The target was the hydrophobic amino acid ABC transporter periplasmic amino acid-binding protein from Gammaproteobacteria, possibly only one domain of it.

Target sequence: MSLKLKTMTLHVVIAGCMSMAFYAQADVKIGVAGPFTGPNATYGAQYWKGASQAVADINAAGGIKGEKIVLVQGDDACEPKQAVAVANRLVDEAKVSAVVGHFCSSSTMPASEVYDEAGILTITPARPTRRSPSAA

Starting binder, 85 residues: DDDDIEELIEKFIRYAYLYAREEEEDDDADDDYDDYDIFEFFLHQAKLLLKKWQKNPKDKKYIRELIQALIKIHARIMEEFKKNQ

The two are predicted to dock like this:
Amino acid sequence: MSLKLKTMTLHVVIAGCMSMAFYAQADVKIGVAGPFTGPNATYGAQYWKGASQAVADINAAGGIKGEKIVLVQGDDACEPKQAVAVANRLVDEAKVSAVVGHFCSSSTMPASEVYDEAGILTITPARPTRRSPSAA
Amino acid sequence: DDDDIEELIEKFIRYAYLYAREEEEDDDADDDYDDYDIFEFFLHQAKLLLKKWQKNPKDKKYIRELIQALIKIHARIMEEFKKNQ
């Protein structure tokens, strides 16, 4: 946890505070939603590994406006009903700022209705191909 | 700057659109779902992003850095997918 905590320690009142459990309001929560169980669980593991690595790098570089990114996992097992339940939990309980997910179209489509109503930005990874869409 | 955030939004829309098209041709990525639905989903996300930008222009820096973070996360996940080819 390298940090721009120095700029966030603008909350100079933290001179004695050690309980990091109270940092939820300063963190940027990003949901990682996908199939972490079921036949497609390999894709969920790849989601989590890639997202965790990226977030570690971003946090080392100062996070988002000096605030740390915290990932929140949501398992939909590529099932539409579970995808909706996950989306509601990410929005209402975790209060994520954005979501990386889902994976299966059958999960992503119904979940998108929840995210759209909540105003939650999403981006959906897919299987790698020989042509990267990052060319722009 | 407005140019910075608009440029990032355009890159995000283009990235999502191109990505949805490429997934459409991948016969392993989706079991039995229409590739057109994935394209519509990305287009919807792009429209949502534009609405957020227009609604809260004073949060430009936050949105810019959030979009940049999402793009980096997505790129790293794609690298993990590539390793399993």
């Amino acid at each position: 946890m390298s940090l721009k905590l120095k700029t966030m320690t603008l909350h100079v009142v933290i001179a004695g505070c050690m309980s990091m459990a109270f940092y939820a309001q300063a963190d940027v929560k990003i949901g990682v939603a996908g199939p972490f169980t079921g036949p497609n669980a390999t894709y969920g593991a790849q989601y989590w590994k890639g997202a965790s690595q990226a977030v570690a790098d971003i946090n080392a570089a100062g996070g988002i406006k000096g605030e740390k990114i915290v990932l929140v996992q949501g398992d939909d097992a590529c099932e539409p009903k579970q995808a909706v339940a996950v989306a509601n939990r990410l929005v209402d309980e975790a209060k994520v700022s954005a979501v990386v997910g889902h994976f299966c179209s059958s999960s992503t489509m119904p979940a998108s209705e929840v995210y759209d109503e909540a105003g939650i930005l999403t981006i959906t990874p897919a299987r790698p191909t020989r042509r990267s869409p990052s060319a722009a | 700057d407005d140019d910075d955030i608009e440029e990032l939004i355009e890159k995000f829309i283009r990235y999502a659109y191109l990505y949805a098209r490429e997934e459409e041709e991948d016969d392993d990525a989706d079991d039995d779902y229409d590739d057109y639905d994935i394209f519509e989903f990305f287009l919807h996300q792009a429209k949502l992003l534009l609405k957020k930008w227009q609604k809260n222009p004073k949060d430009k820096k936050y949105i810019r850095e959030l979009i940049q973070a999402l793009i980096k996360i997505h790129a790293r996940i794609m690298e993990e997918f590539k390793k399993n080819q």

Every structure and every effect on binding described here was computed by a structure prediction model that scores interfaces; nothing was measured.

## Trial 1: D26A/E79D

D26A/E79D: predicted no change in binding. D26 sat in a binder loop and E79 on helix 3, and neither had a steady contact with the target before or after mutation. D26A removed a charge, while E79D kept the charge on a shorter side chain. The one new contact was elsewhere, where binder E65 came up against target I64. Side chains that don't reach the target probably have little direct say in binding, which would fit this result. The working design stayed as it was.

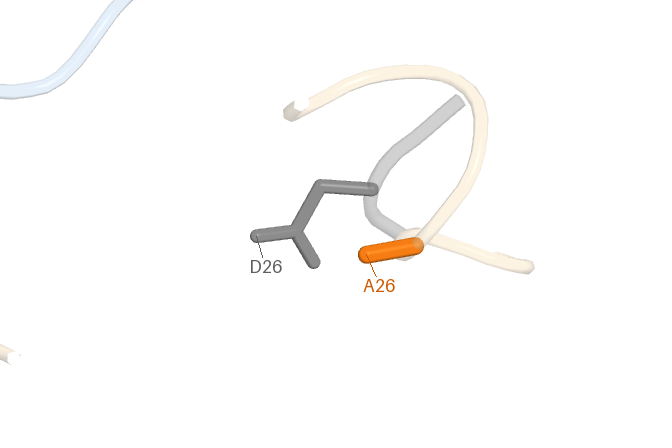
Close-up of D26A, with the old binder laid onto the new pose, the old side chain gray and the new one orange; no target residue, which would be blue, is close enough to be drawn. The close-ups each come from a single predicted structure, whose polar contacts are dashed; the discussion ignores those that don't recur across predictions.

## Trial 2: E23L/D31P/L48N

E23L/D31P/L48N on the target: probable improvement, as predicted. On helix 1, E23 had rested against target A126; L23 lay against target S105 instead. D31, in a loop, touched nothing on the target, and neither did P31. On helix 2, both L48 and N48 only grazed target D116. The clearest difference was at position 23, where a charged side chain gave way to a nonpolar one, and that may have suited this largely uncharged patch better. The three mutations came together, though, so none can be credited alone. All three were carried into the working design.

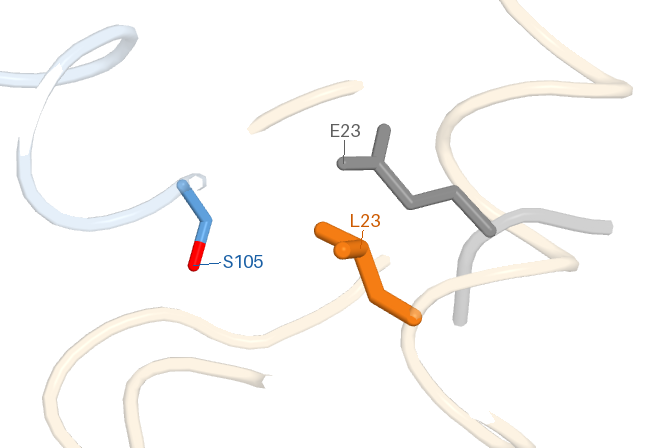
Close-up of E23L, with the old binder laid onto the new pose and target S105 drawn.

## Trial 3: I38L/E65F

The I38L/E65F variant was predicted to be a binder likely looser than the working design. On helix 2, I38 had touched target M109, and L38 lost that contact. On helix 3, E65 had packed against target K65 and hydrogen-bonded to its backbone; F65 kept the packing but not the hydrogen bond. Nearby, binder Y62 also came away from target K65. Phenylalanine can't offer a negative charge to a lysine, which may be part of the cost, although the change at position 38 could have contributed. Neither mutation was kept.

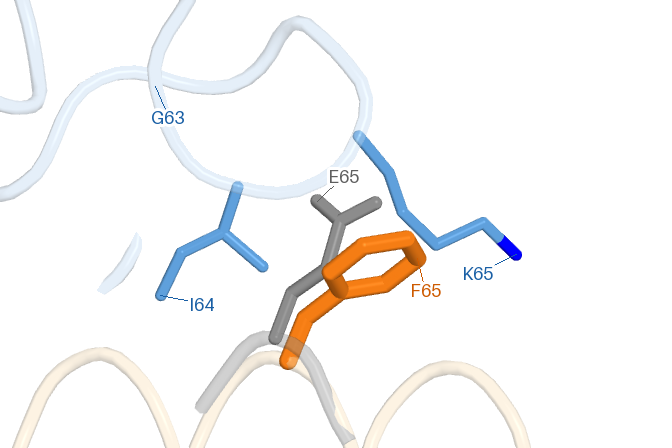
Close-up of E65F, with target G63, I64 and K65 drawn.

## Trial 4: L50R/I77M

Following L50R/I77M, the modelled binder–target complex showed improved binding. Position 50, on helix 2, had no steady target contact with either residue. On helix 3, I77 had packed on target Y47, G50 and P125, whereas M77 packed on target Y47, A51 and V100. Binder L23 also picked up target T108 and T124, while some contacts of L66, L70 and I73 were lost. Methionine is nonpolar and flexible, so it may have settled well among these mostly nonpolar neighbors, but L50R was not tested separately. Both mutations joined the working design.

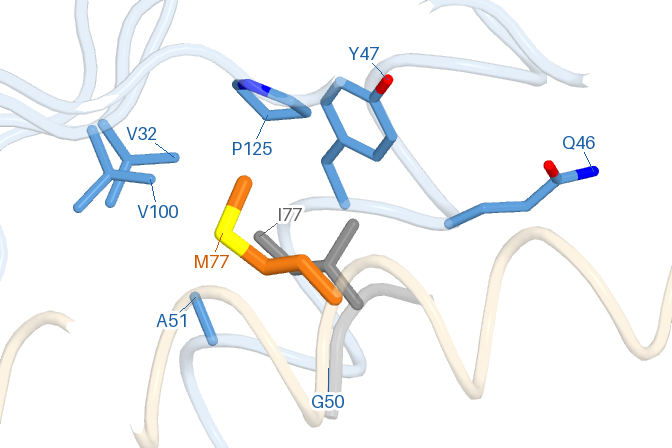
Close-up of I77M, with target V32, Q46, Y47, G50, A51, V100 and P125 drawn.

## Trial 5: L18Q/I38R

As a result of L18Q/I38R, predicted affinity decreased. L18, on helix 1, had no steady contact with the target, and Q18 made none either. On helix 2, I38 was also free of steady contacts by this stage, while R38 reached target P128. Binder L66 gained target A98 and M77 gained G50, against a single loss, that of E65 from target I64. On balance the contacts grew, so they don't explain the decline. The working design kept L18 and I38.

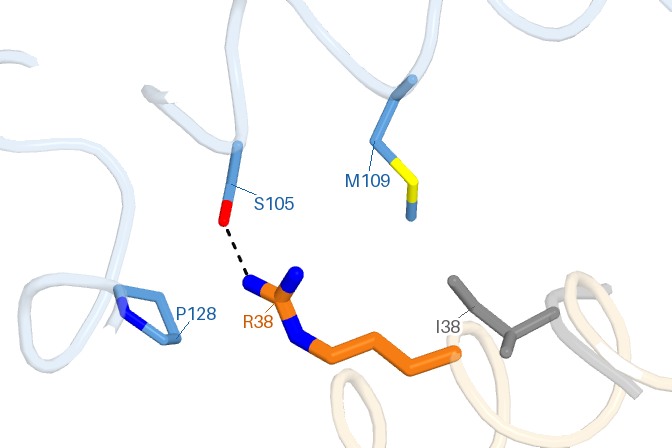
Close-up of I38R, with target S105, M109 and P128 drawn.

## Trial 6: R21E/L49F/L66P

Predicted binding by the R21E/L49F/L66P variant trailed that of the working design by a wide margin. R21, on helix 1, touched nothing on the target, before or after its charge was reversed. On helix 2, L49 and F49 both packed on target L121. On helix 3, L66 had packed on target I64, while P66 met target V28 and S97. The whole pose shifted: Y19 gained hydrogen bonds to the backbone of target P125 and A126, but L23 lost T108 and T124. Proline tends to disrupt a helix, so L66P is a reasonable suspect, though not an isolated one. None of the three was adopted.

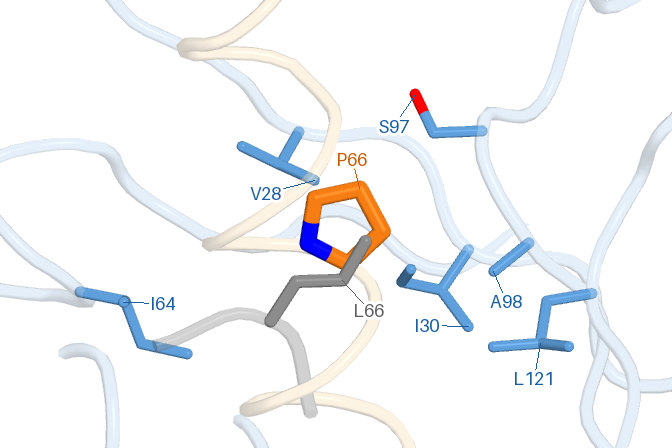
Close-up of L66P, with target V28, I30, I64, S97, A98 and L121 drawn.

## Trial 7: L23G/A69M

L23G/A69M: a worse binder, by prediction. On helix 1, L23 had packed on target S105, T108 and T124; G23 did no more than brush target R127. On helix 3, A69 had packed on target I64, and M69 added target I30 and I69. The pose shifted, bringing new hydrogen bonds from binder D30 and D32 to target S105 and S106, while Q45 lost its hydrogen bond to target T122. Glycine has no side chain to pack with, which may explain some of the loss, but the larger residue at position 69 came with it. Both mutations were dropped.

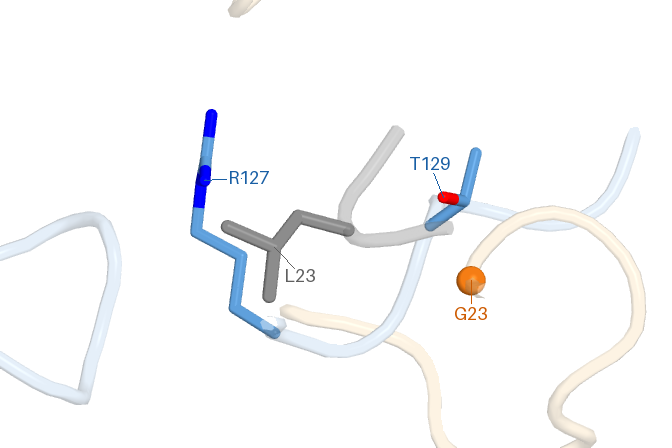
Close-up of L23G, with the old binder laid onto the new pose and target R127 and T129 drawn.

## Trial 8: K58W/E65W/R76S

K58W/E65W/R76S on the target: probable impairment, as modelled. K58, in a loop, had only skimmed target K65, and W58 made no steady contact. On helix 3, W65 still packed on target I64 and K65 but lost E65's hydrogen bond to the K65 backbone. Also on helix 3, R76 had formed a salt bridge with target D57 and a hydrogen bond to Q53; S76 kept only packing on G50 and A54, plus a hydrogen bond to the G50 backbone. Serine carries no charge to pair with D57, a likely part of the cost, though three mutations were in play. The working design was unchanged.

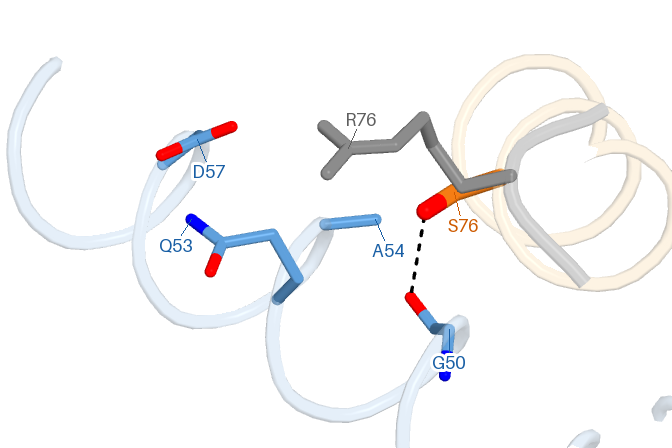
Close-up of R76S, with target G50, Q53, A54 and D57 drawn.

## Trial 9: Y62W/F81A

The Y62W/F81A variant was predicted to be a binder likely on par with the working design. Both positions are on helix 3. Y62 had packed on target V28 and I64 and hydrogen-bonded to S97; W62 gave up the hydrogen bond but packed on all three and on K65. F81 had packed on target Y43, Y47, F103 and P128, and A81 kept only Y47 and P128. The wider packing of tryptophan may have offset what alanine gave up, but the pair can't be separated. Y62 and F81 stayed.

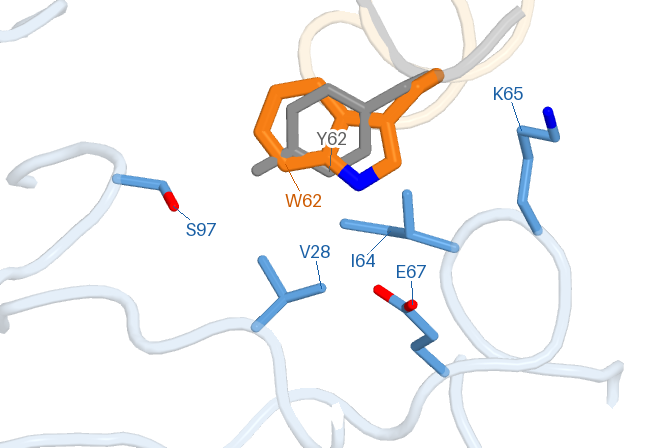
Close-up of Y62W, with target V28, I64, K65, E67 and S97 drawn.

## Trial 10: Q45D/I67Y

Following Q45D/I67Y, the predicted binder–target complex showed improved binding. On helix 2, Q45 had packed on target L121 and hydrogen-bonded to T122, both side chain and backbone. D45 hydrogen-bonded to target T122 and T124 and to the T124 backbone, and packed on T122 and I123. On helix 3, I67 had barely met target L121, while Y67 packed on I123. The pose shifted, and binder F41 gained target T108, M109 and T124, while F12, Y15 and A16 each lost a contact. Aspartate is a good hydrogen-bonding partner for threonines, which may have helped, but the shared credit can't be divided. Both mutations entered the working design.

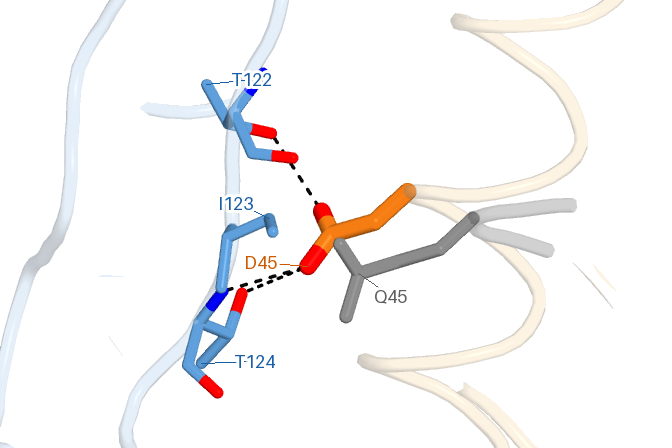
Close-up of Q45D, with the old binder laid onto the new pose and target T122, I123 and T124 drawn.

## Trial 11: F81Y/Q85L

As a result of F81Y/Q85L, predicted affinity held. On helix 3, F81 had packed on target Y43 and F103, and Y81 packed on Y43 and P128. Near the end of the chain, Q85 had only brushed target Y43 and Q46, and L85 made no steady contact. Elsewhere, E65 lost its packing on target K65. With F81A also having made no difference in its own pairing, position 81 looks tolerant, unless a companion mutation hid an effect each time. Neither mutation was taken up.

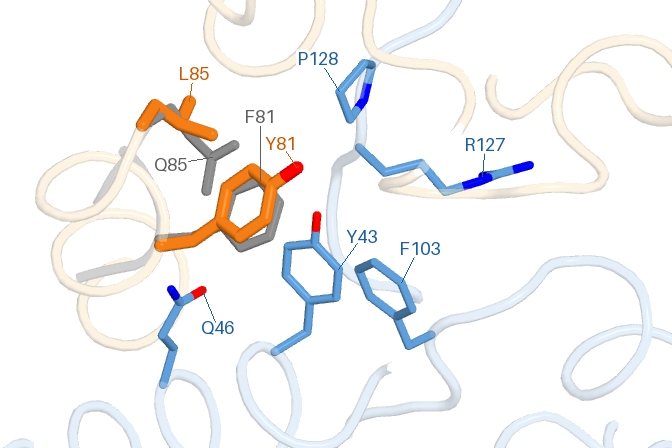
Close-up of F81Y and Q85L, with target Y43, Q46, F103, R127 and P128 drawn.

## Trial 12: F41I/R76K

Predicted binding by the F41I/R76K variant trailed that of the working design. On helix 2, F41 had packed on target S105, T108, M109 and T124, and I41 held on to T124 alone. On helix 3, K76 still packed on target G50, Q53 and A54, but the hydrogen bond to Q53 and the salt bridge with D57 were gone. Lysine has the same charge as arginine but fewer ways to hydrogen-bond, so charge alone may not be enough here. The lost packing at position 41 could matter as much. F41 and R76 were retained.

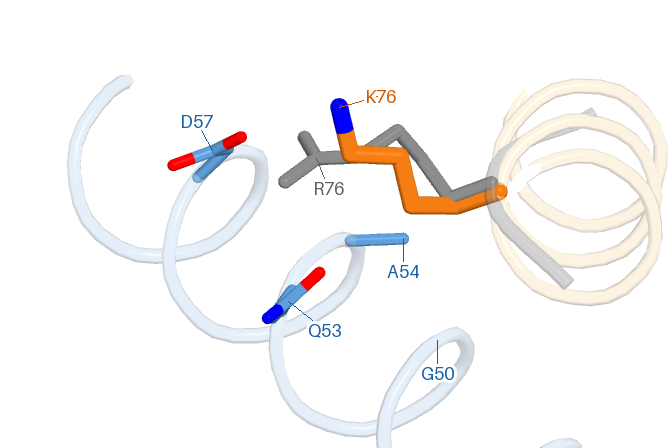
Close-up of R76K, with target G50, Q53, A54 and D57 drawn.

## Trial 13: E65H/A69F

E65H/A69F: a worse binder, as computed. Both positions are on helix 3. E65 had packed on target K65, which H65 scarcely reached. A69 had packed on target I64, and F69 added I58. Around them, I73 gained target I58 while K72 lost it, and L23 came away from target R127. Histidine lacks glutamate's negative charge, so a weaker match to target K65 is one plausible reason; the bulk of F69 is another. The working design kept E65 and A69.

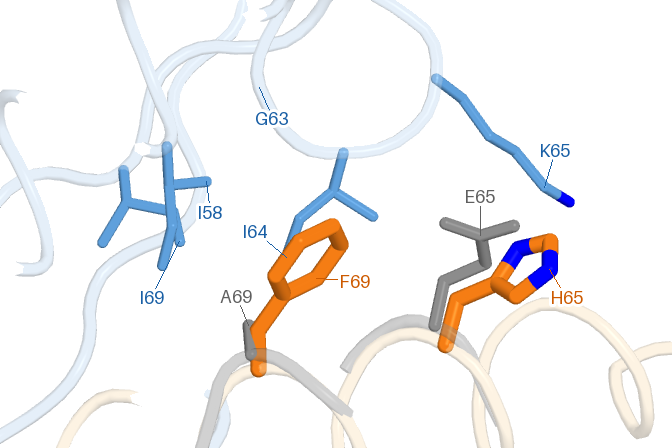
Close-up of A69F and E65H, with target I58, G63, I64, K65 and I69 drawn.

## Trial 14: D32E/E65A/R76E

D32E/E65A/R76E on the target: probable impairment, in the model's view. D32, in a loop, had no steady contact, and E32 just grazed target R127. On helix 3, A65 still packed on target K65. The largest change was at position 76, where arginine's salt bridge with target D57 and hydrogen bond to Q53 were replaced by a glutamate close to that same aspartate. Two negative charges repel, which probably hurt, though the other two mutations may have added to it. All three were set aside.

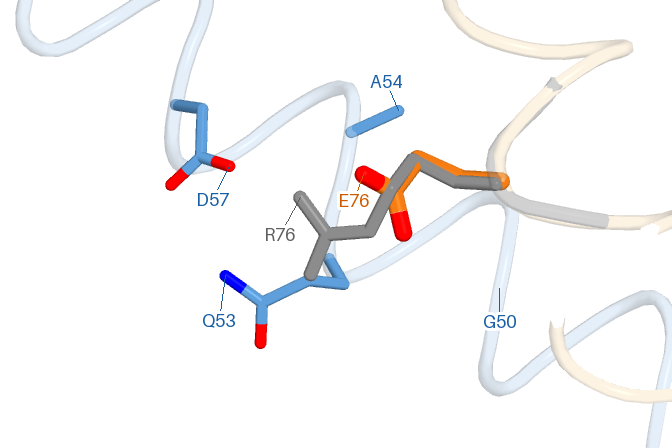
Close-up of R76E, with target G50, Q53, A54 and D57 drawn.

## Trial 15: A69Y/I71W/I73L

The A69Y/I71W/I73L variant was predicted to be a binder likely looser than the working design. All three positions are on helix 3. Y69 kept A69's packing on target I64 and added I58. I71 had hardly touched target I123, and W71 packed on it. I73 had packed on target A51, A54, V55 and V100; L73 swapped A51 for I30. Binder K72 lost target I58. Contacts were mostly kept or gained, so crowding from the larger side chains is only a guess. The working design carried on with A69, I71 and I73.

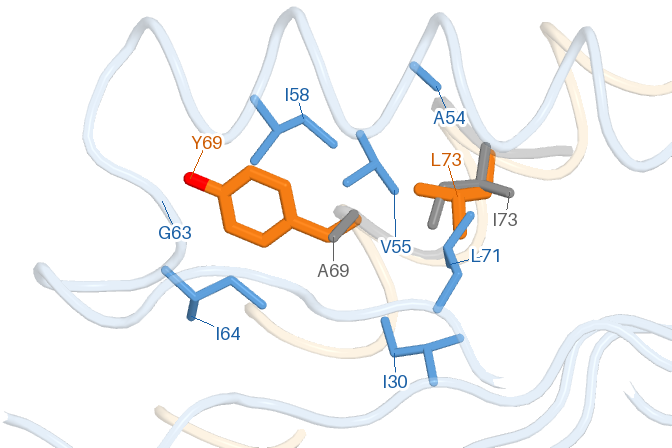
Close-up of I73L and A69Y, with target I30, A54, V55, I58, G63, I64 and L71 drawn.

## Trial 16: L66F/K72I

Following L66F/K72I, the modelled binder–target complex showed severely impaired binding. On helix 3, L66 had packed on target I30, S97 and A98; F66 held those and added V28, I64 and L121. K72 and I72 both packed on target I58. Farther off, K52 lost its hydrogen bond to the backbone of target G119, and R76 lost its packing on Q53. These losses look too small to account for so large a drop, and F66 touched more of the target than L66 had. L66 and K72 stayed in place.

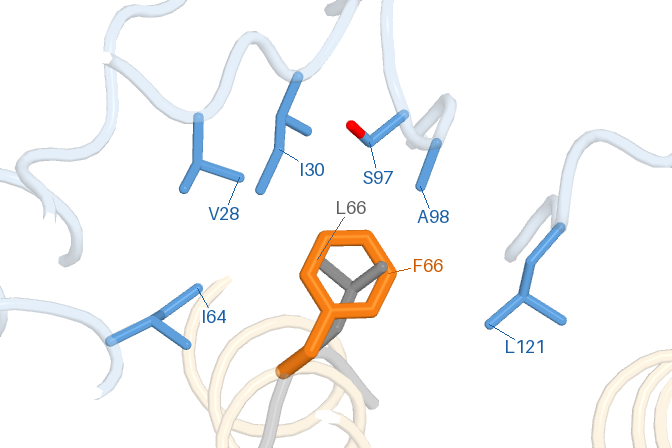
Close-up of L66F, with target V28, I30, I64, S97, A98 and L121 drawn.

## Trial 17: H44Y/Q85W

As a result of H44Y/Q85W, predicted affinity held. On helix 2, H44 had hydrogen-bonded to target D116; Y44 did the same and also packed on D116 and S112. At the end of the chain, W85 packed on target P128, where Q85 had only brushed Y43 and Q46. Binder K51 gained a salt bridge with target D116, while N48 lost its hydrogen bond to that residue. Tyrosine, like histidine, can hydrogen-bond to an aspartate, which may be why the swap was tolerated. Neither mutation was carried forward.

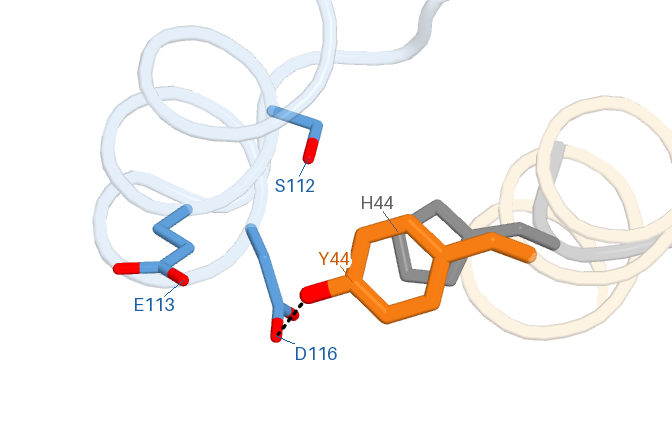
Close-up of H44Y, with target S112, E113 and D116 drawn.

## Trial 18: D32Q/A69M

Predicted binding by the D32Q/A69M variant trailed that of the working design. D32, in a loop, had no steady contact, and Q32 only skimmed target T129. On helix 3, A69 had packed on target I64; M69 packed on I30, I58 and I69 instead. L23 lost target R127, and K72 lost I58. Methionine is much larger than alanine, and a snug fit at this point may leave no room for it, though D32Q was changed too. The working design was left as it stood.

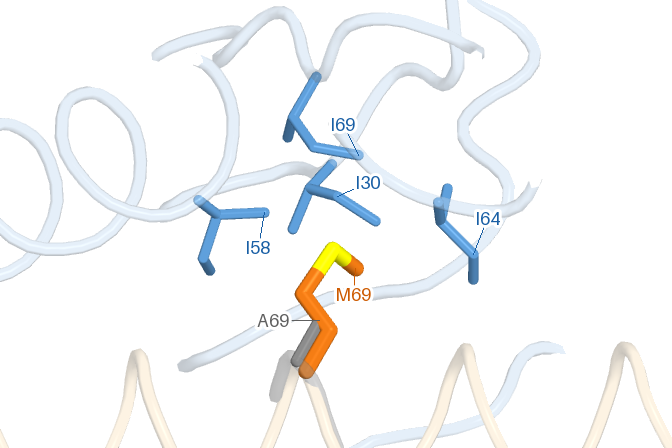
Close-up of A69M, with target I30, I58, I64 and I69 drawn.

## The best design

The best design was the one reached in trial 10: the starting binder plus E23L/D31P/L48N/L50R/I77M/Q45D/I67Y. It was predicted to bind far better than the start.

Final binder sequence: DDDDIEELIEKFIRYAYLYARELEEDDDADPDYDDYDIFEFFLHDAKNLRKKWQKNPKDKKYIRELYQALIKIHARMMEEFKKNQ

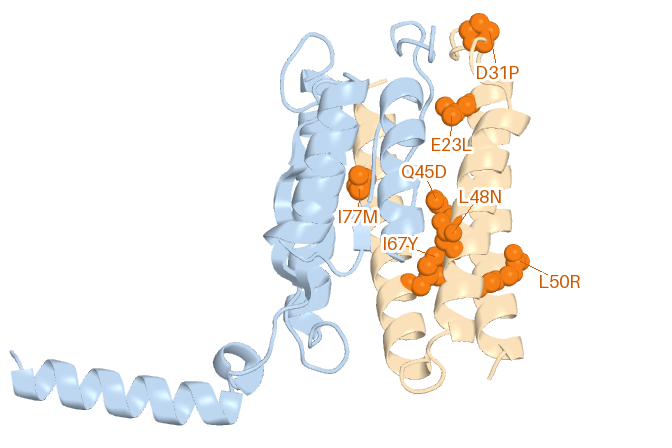
The whole final complex, target pale blue and binder pale orange, with the side chains that differ from the start shown as orange spheres.

## What this target wants from a binder

The predictions favor a binder whose helix 3 carries most of the interface. Its nonpolar face, with L66, L70, I73 and M77, lies against target residues such as I30, A98, A54, V55 and V100. Leucine looks best at 66, since both proline and phenylalanine came with large predicted losses. Alanine looks best at 69, beside target I64: methionine, phenylalanine and tyrosine all appeared in weaker variants, so added bulk there is best avoided.

Charge matters at the edges of that face. Arginine at 76 pairs with target D57, and serine, lysine and glutamate all coincided with losses. Glutamate at 65 sits by target K65, and phenylalanine, tryptophan, histidine and alanine all did worse. Every one of these variants carried other mutations, so the patterns are suggestive rather than proven.

On helix 2, the predictions favor an aromatic F41 against target S105, T108, M109 and T124, and a hydrogen-bonding D45 facing target T122 and T124. D45 arrived together with Y67, which packs on target I123, so their shares are unknown. On helix 1, a nonpolar L23 is favored over glutamate or glycine, again with companions in each case.

Other positions seem more forgiving. Changes at 44, 62, 81 and 85 left predicted binding about level, which makes them reasonable places to vary a design. More contacts did not reliably mean better predicted binding: several larger side chains touched more of the target and still fared worse.